A Nanobody Against the Ribonuclease VapC

The binder covered a largely helical surface of ribonuclease VapC from Campylobacterota, where hydrophobic side chains lay among charged ones and short loops bordered the helices. The structures and outcomes described here were computed rather than measured, and experiments might tell a different story.

Target sequence: MILLDTNILIQILKGDKITTDKVESLPESIAISSISAMELYYGAFNKKEVRKIEKFISLFEIIHLSREISTKSIKLIQTYAKSHNLDIPDSLIASTAIVNRCKLLTYNVRDFKYIDGIELS

Starting nanobody (VHH): QVQLQESGGGLVQTGGSLRLSCKASGRTSSIFAMAWSRQAPGKQREFVASISLIDDDTYYSGSVKGRFTVSRDNAKETVYLQMNDLKPEDSAVYYCAARGFSSRGRGLEGYGYWGRGTQVTVSS

Predicted structure:
């Protein structure tokens, strides 16, 4: 299972054909974190775009937060926030991937590659 | 971690036109909207125009609607402001701004990335 980071989703929404073709060619099932879903809705330009995002999100399985993901995120922040500037959304996305044994697909590889237990696609 | 660079400012006569450009670089995959604001000497910064990078929907302040057009070049992560029928009251420093997912607040406060600005001066 491949977890898509929010920046992959934004590029698809912006109509980037390279990103869309890459995701459609993936040999594994696709999921998104509930954090990415919230980031897309929070970023919506207006209510028309909220409706577009709702339809888009419905194409993906959502992996919801859990106590295990929250616990992992606390440890990631404790370990990496001051050394690598890991922020809370990225810690939750990384923890979602680690706990669920997903590969993470992202355009910001440097933001994640240092995290112990992460597997990048 | 998004960097914005404005260009195209200058001196123009009343009734003239200018086109401003703003190039975004860095983590541009994380931004979803861009805006133009301006600040004249002794005045507060005010909203001018904004554009969605997802579906190209736009908003304009009342003072520029019908005279200014915001547009973008998706391939180059560049936003433009075409300013027509310029008036002396349009003289200001024009700032480009971008909205990412970690930005908080309403209106211009929700824009977390800002350029250094470009001066526009409209003479009579």
């Amino acid at each position: 299972m491949i977890l898509l980071d929010t920046n992959i989703l934004i590029q698809i929404l912006k109509g980037d054909k390279i990103t869309t073709d890459k995701v459609e060619s993936l040999p594994e099932s696709i999921a998104i974190s509930s954090i990415s879903a919230m980031e897309l809705y929070y970023g919506a330009f207006n209510k028309k775009e909220v409706r577009k995002i709702e339809k888009f999100i419905s194409l993906f399985e959502i992996i919801h937060l859990s106590r295990e993901i929250s616990t992992k995120s606390i440890k990631l922040i404790q370990t990496y926030a001051k050394s690598h500037n890991l922020d809370i959304p990225d810690s939750l996305i990384a923890s979602t991937a680690i706990v669920n044994r997903c590969k993470l697909l992202t355009y910001n590889v440097r933001d994640f590659k240092y995290i112990d237990g992460i597997e990048l696609s | 971690q998004v960097q914005l660079q404005e260009s195209g400012g200058g001196l123009v006569q009343t009734g003239g036109s200018l086109r401003l450009s703003c190039k975004a670089s860095g983590r541009t995959s994380s931004i979803f909207a861009m805006a133009w604001s301006r600040q004249a000497p002794g005045k507060q910064r005010e909203f001018v125009a904004s554009i969605s990078l997802i579906d190209d929907d736009t908003y304009y302040s009342g003072s520029v609607k019908g005279r200014f057009t915001v547009s973008r070049d998706n391939a180059k992560e560049t936003v433009y402001l075409q300013m027509n029928d310029l008036k002396p009251e349009d003289s200001a420093v024009y700032y480009c701004a971008a909205r990412g997912f970690s930005s908080r607040g309403r209106g211009l406060e929700g824009y977390g990335y800002w350029g250094r600005g470009t001066q526009v001066t409209v003479s009579s």

Residues are numbered sequentially along each chain, not by an antibody scheme. At the start, the binder's CDR1 lay along target Q11, K14 and G43, its CDR2 gathered around target F45 and E49, and its CDR3 reached target T6, I10 and E39. Each round applied one or two swaps to the incumbent, the best design up to that point.

1. Edited by S102R in CDR3, the binder was predicted to bind more strongly. The serine had made no lasting contact. The arginine lay against target E39 and P89 and formed salt bridges with E39, D87 and D90, while binder F32 gained contact with target A44. A long, positive side chain probably suited this cluster of carboxylates, which serine was too short to engage. The swap was kept.

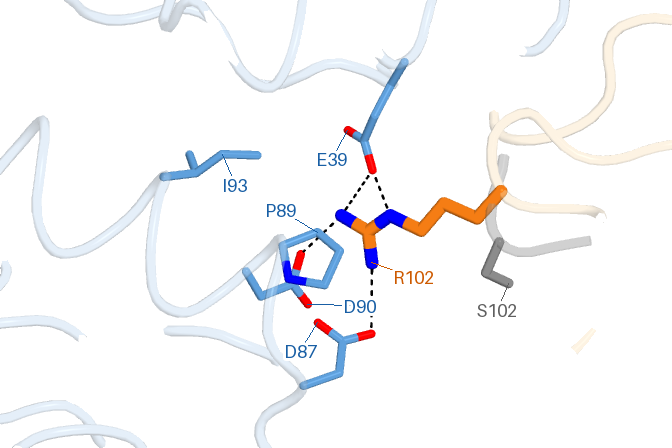
S102R near target E39, D87, P89, D90 and I93, with the old side chain in gray, the new one in orange and target residues in blue. In every panel, a dashed line is a polar contact in that particular model; the discussion ignores those that don't recur across predictions.

2. Against the incumbent, the S103R variant lost on predicted affinity. Serine and arginine alike only grazed target Y42, so this CDR3 charge found no partner. Binder R72 gained a hydrogen bond to the backbone of target K14, but binder F32 and S50 lost touch with target A44 and F45, respectively. The added bulk may have disturbed the fit, and S103 stayed.

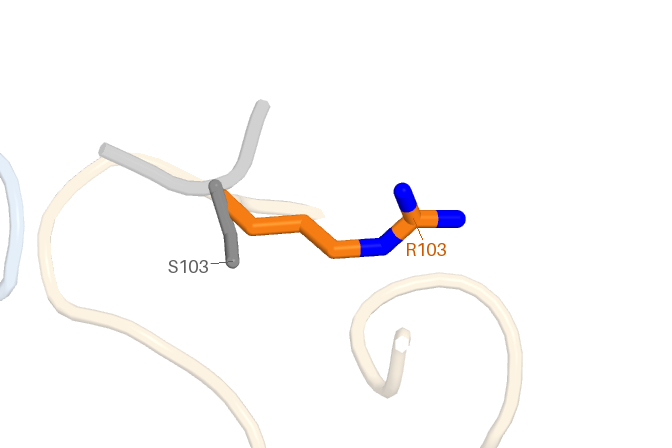
S103R, with no target residue close enough to be drawn.

3. When F101R was assessed, the binder was predicted to fall far short of the incumbent. The CDR3 phenylalanine had rested on target T6, I10 and E39, whereas the arginine variant could not be placed reliably on the target. Burying a charge on this partly hydrophobic patch was plausibly costly, despite the nearby glutamate. The swap was dropped.

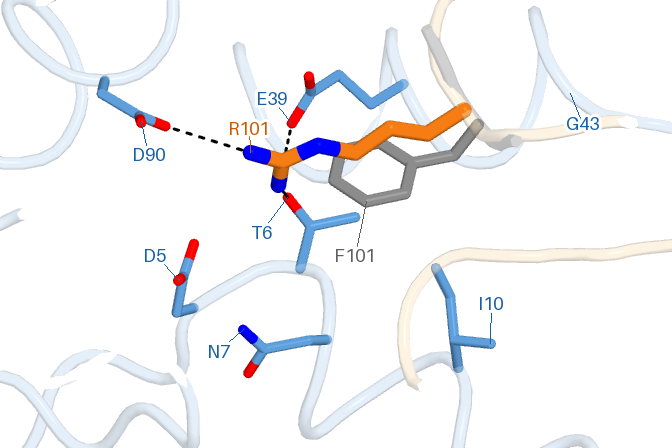
F101R among target D5, T6, N7, I10, E39, G43 and D90.

4. R104I, also in CDR3, was flagged by the prediction as probably looser than the incumbent. Arginine had leaned on target Y42, which isoleucine scarcely reached. A new hydrogen bond from binder R27 to target N108 apparently did not compensate. A branched, nonpolar side chain seemed a poor partner for this tyrosine, and R104 remained.

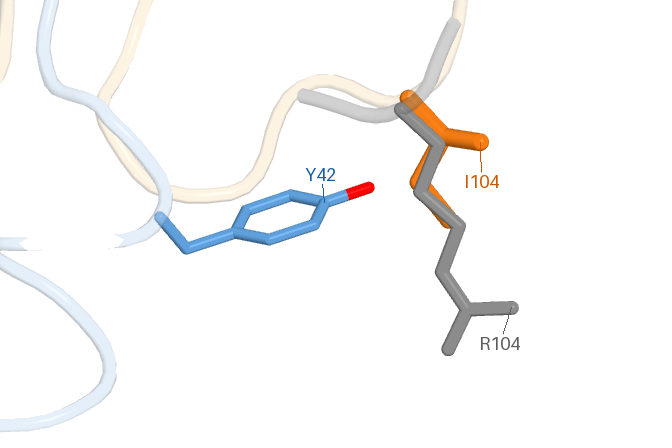
R104I beside target Y42.

5. With F32L in place, the binder underperformed the incumbent in the prediction. The CDR1 phenylalanine had touched target I10, L40, G43 and A44, and leucine retained only I10 and G43. Contacts shifted elsewhere: binder F101 gained a backbone hydrogen bond with target G43, and R72 and R99 also found partners, but S50, I54 and D57 each gave up some packing. Leucine probably lacked the reach to fill this hydrophobic site, and it was discarded.

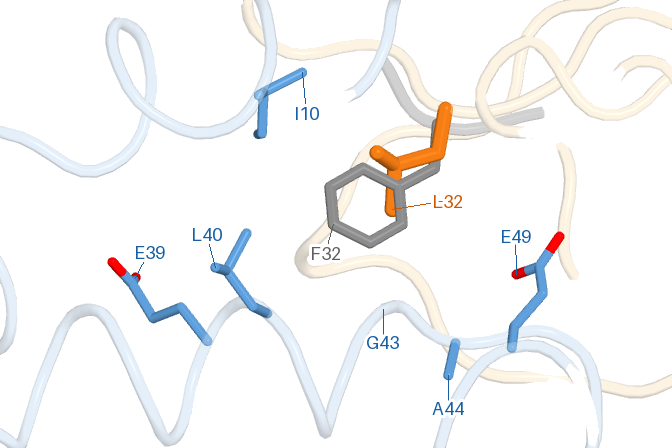
F32L among target I10, E39, L40, G43, A44 and E49.

6. Of the incumbent and the S52T variant, the better predicted binder was the incumbent, by a wide margin. The CDR2 serine had nestled against target F45 while hydrogen-bonding to E49. Threonine still offered a hydroxyl, yet no dependable model of the complex emerged, suggesting that even an extra methyl group was hard to accommodate. S52 stayed.

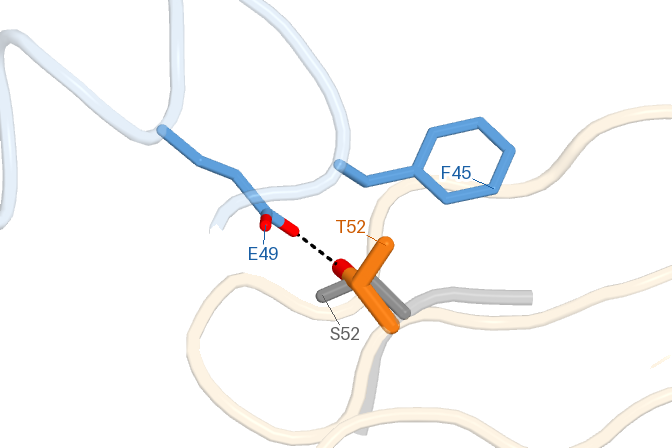
S52T beside target F45 and E49.

7. After the swap F101P, the binder was expected to hold the target more tightly. Proline preserved the contacts with target T6, I10 and E39 and added a backbone-to-backbone hydrogen bond with G43, while binder S29 gained contact with target Y107. An aromatic ring was apparently unnecessary. Unlike arginine, proline kept the position nonpolar, and it may also have steadied CDR3. This variant became the incumbent.

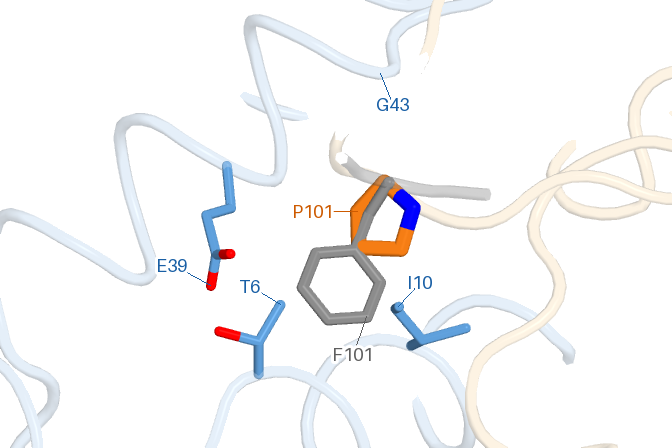
F101P near target T6, I10, E39 and G43.

8. Set against the incumbent, the S52N variant lost heavily on predicted affinity. As with threonine, serine's fit against target F45 and E49 gave way to a complex too uncertain to interpret. Both replacements could form hydrogen bonds and both were larger, so space was the likelier constraint. The serine was retained.

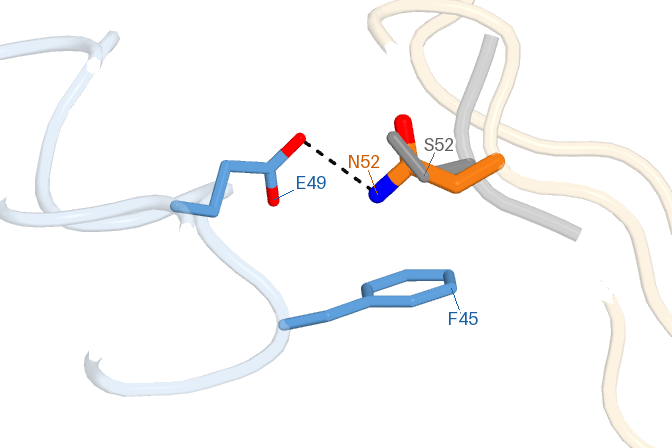
S52N beside target F45 and E49.

9. D55E and R104S were assessed together, and the binder was predicted to outperform the incumbent. In CDR2, aspartate had sat near the like charge of target E49; the longer glutamate lay along target K52 and formed a salt bridge with it. In CDR3, serine kept arginine's contact with target Y42 and added a hydrogen bond, which isoleucine could not have offered. Binder I54 also gained contact with target K14. Either swap could have helped, but their contributions were not separated. Both were carried forward.

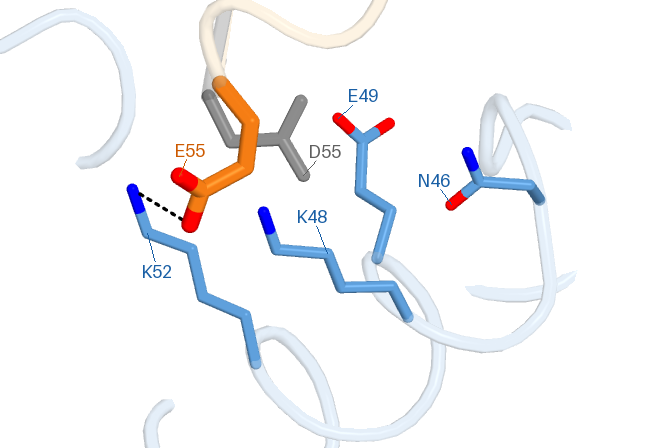
D55E near target N46, K48, E49 and K52.

10. S103A was marked as probably indistinguishable from the incumbent in modelled binding. Both side chains merely brushed target Y42 and G43. The hydroxyl seemed to contribute little, and the position tolerated a small residue where it had not tolerated arginine. The incumbent kept S103.

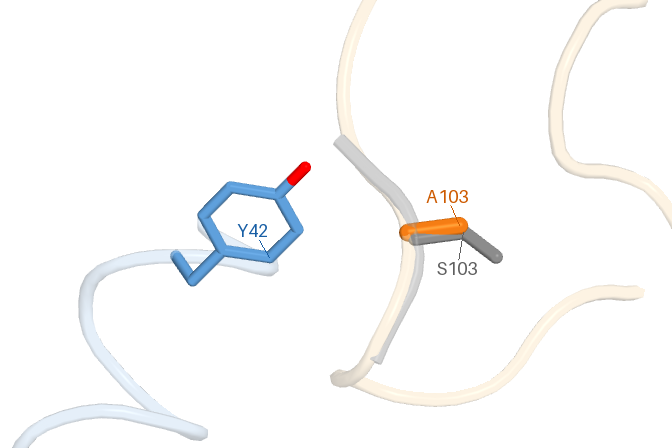
S103A beside target Y42.

11. Carrying I31V, the binder roughly matched the incumbent in predicted affinity. This CDR1 residue hydrogen-bonded to target K14 through its backbone, which probably explained why shortening the side chain mattered little. Binder F32 and I54 lost contact with target I53 and K14, respectively, at no evident cost. The swap was not adopted.

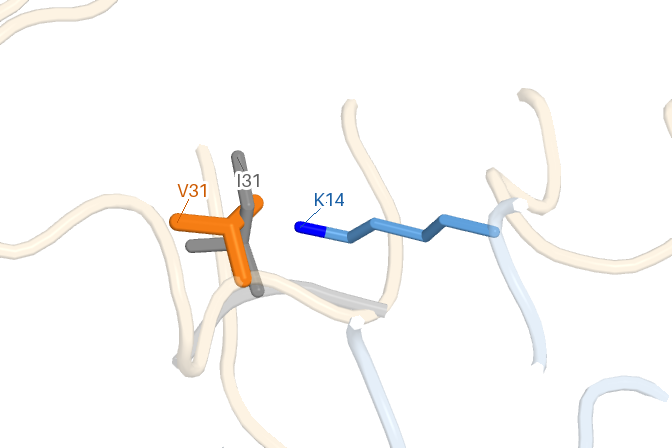
I31V beside target K14.

12. Between the incumbent and a variant bearing L53W and I54P, the prediction strongly favored the incumbent. Tryptophan touched target K14, as leucine had. Isoleucine, however, had fitted against target L13, K14, E49 and K52, with a backbone hydrogen bond to K52, and proline kept only a glancing contact with L13. Binder T28 also lost its hydrogen bond to target K14, and binder D57 left target F45 and approached the like charge of E49. The lost contacts pointed to proline, though a cost from tryptophan could not be excluded. Neither CDR2 swap was kept.

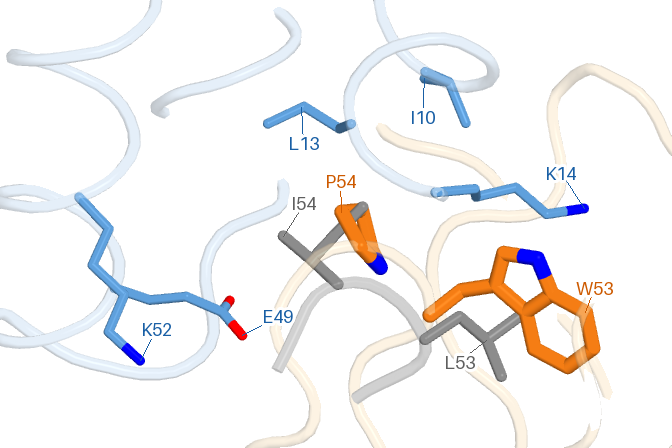
L53W and I54P near target I10, L13, K14, E49 and K52.

13. Edited by S50V and R102D, the binder was predicted to bind less strongly. Valine preserved serine's CDR2 contact with target F45. Aspartate surrendered the salt bridges to target E39, D87 and D90 and the contact with P89, and only skimmed Y42. Binder P101 also lost its hydrogen bond with target G43. Reversing the charge beside an acidic cluster was the likely cause, consistent with round 1, although valine was never tested alone. The incumbent stood.

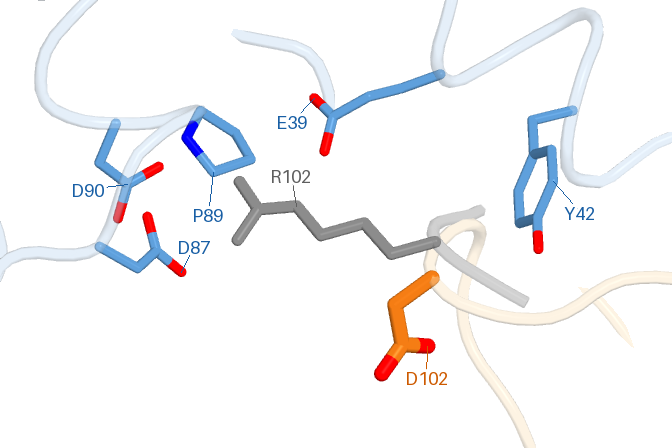
R102D near target E39, Y42, D87, P89 and D90.

14. Compared with the incumbent, the variant with S29G and I51F lost badly on predicted affinity. In CDR1, S29 had rested against target Q11 and Y107, while in CDR2, I51 had hardly met target F45. The variant gave no trustworthy binding geometry. Glycine might have loosened its loop, or phenylalanine might have crowded the nanobody's own fold, but the result could not distinguish these explanations. Both swaps were dropped.

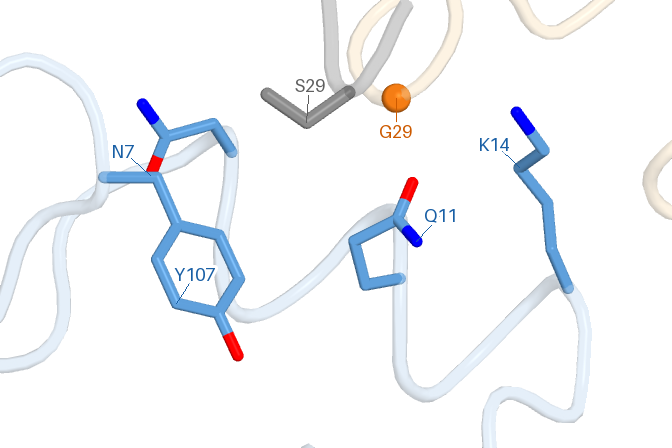
S29G near target N7, Q11, K14 and Y107.

15. On assessment of F32M, the binder was predicted to surpass the incumbent. Methionine held target I10, L40 and G43 but gave up A44 and I53. Binder I54 lost contact with target K14, and P101 lost its hydrogen bond with target G43, so the contacts did not explain the gain. One possibility was that the flexible, unbranched chain settled more comfortably than phenylalanine while still reaching L40, which leucine had missed. The swap was kept.

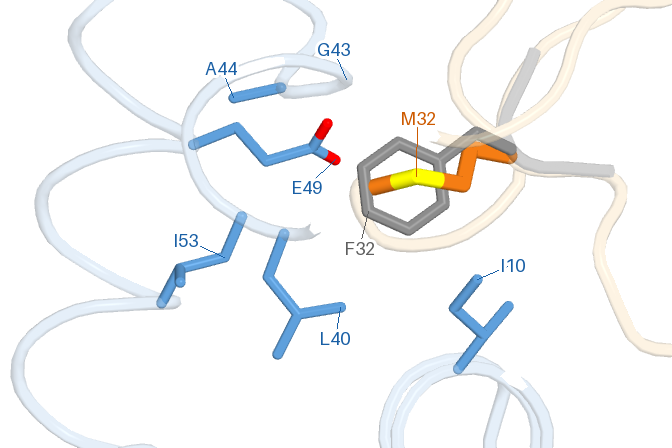
F32M among target I10, L40, G43, A44, E49 and I53.

16. R27H came out as probably no different from the incumbent in computed affinity. The CDR1 arginine had formed a salt bridge with target D111, whereas histidine made only faint contact with Y107 and N108. That bridge apparently added little, perhaps because it lay exposed to water. R27 remained.

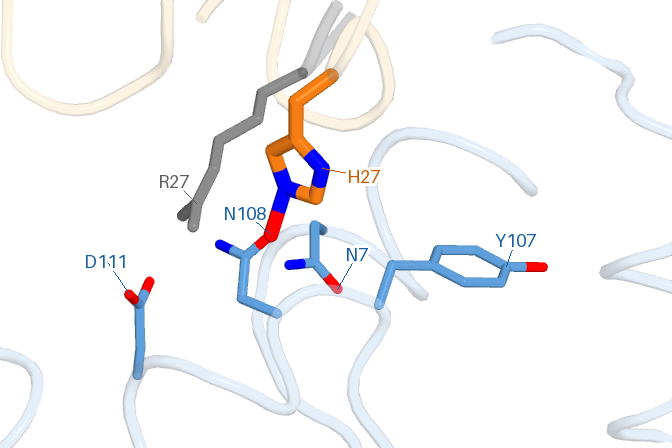
R27H near target N7, Y107, N108 and D111.

The best design overall was the incumbent from round 15, carrying F32M, D55E, F101P, S102R and R104S. It was predicted to bind far better than the starting nanobody, and its interface was modelled with confidence.

Final sequence: QVQLQESGGGLVQTGGSLRLSCKASGRTSSIMAMAWSRQAPGKQREFVASISLIEDDTYYSGSVKGRFTVSRDNAKETVYLQMNDLKPEDSAVYYCAARGPRSSGRGLEGYGYWGRGTQVTVSS

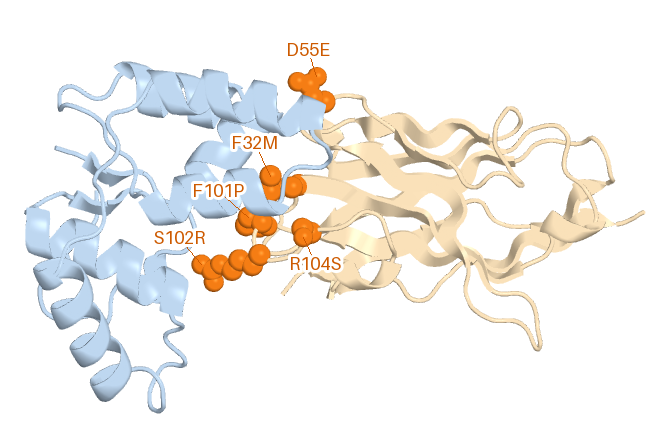
The whole final complex, with the target in pale blue, the binder in pale orange and side chains that differ from the start as orange spheres.

The predictions favored a binder that matched each part of this surface. They called for arginine at binder position 102, facing target E39, D87 and D90, and for nonpolar residues over target I10: proline at 101 and methionine at 32, the latter reaching L40. In CDR2 they favored a small serine at 52 against target F45 and E49 and, less certainly, isoleucine at 54 against L13 and K52. Glutamate at 55, facing target K52, and serine at 104, facing Y42, were supported as a pair. Binder positions 27, 31 and 103 tolerated modest changes. The predictions argued against larger residues at 52, arginine at 101 or 103, leucine at 32 and isoleucine at 104. On the weaker evidence of paired swaps, they also disfavored an acid at 102, proline at 54, and glycine at 29 combined with phenylalanine at 51.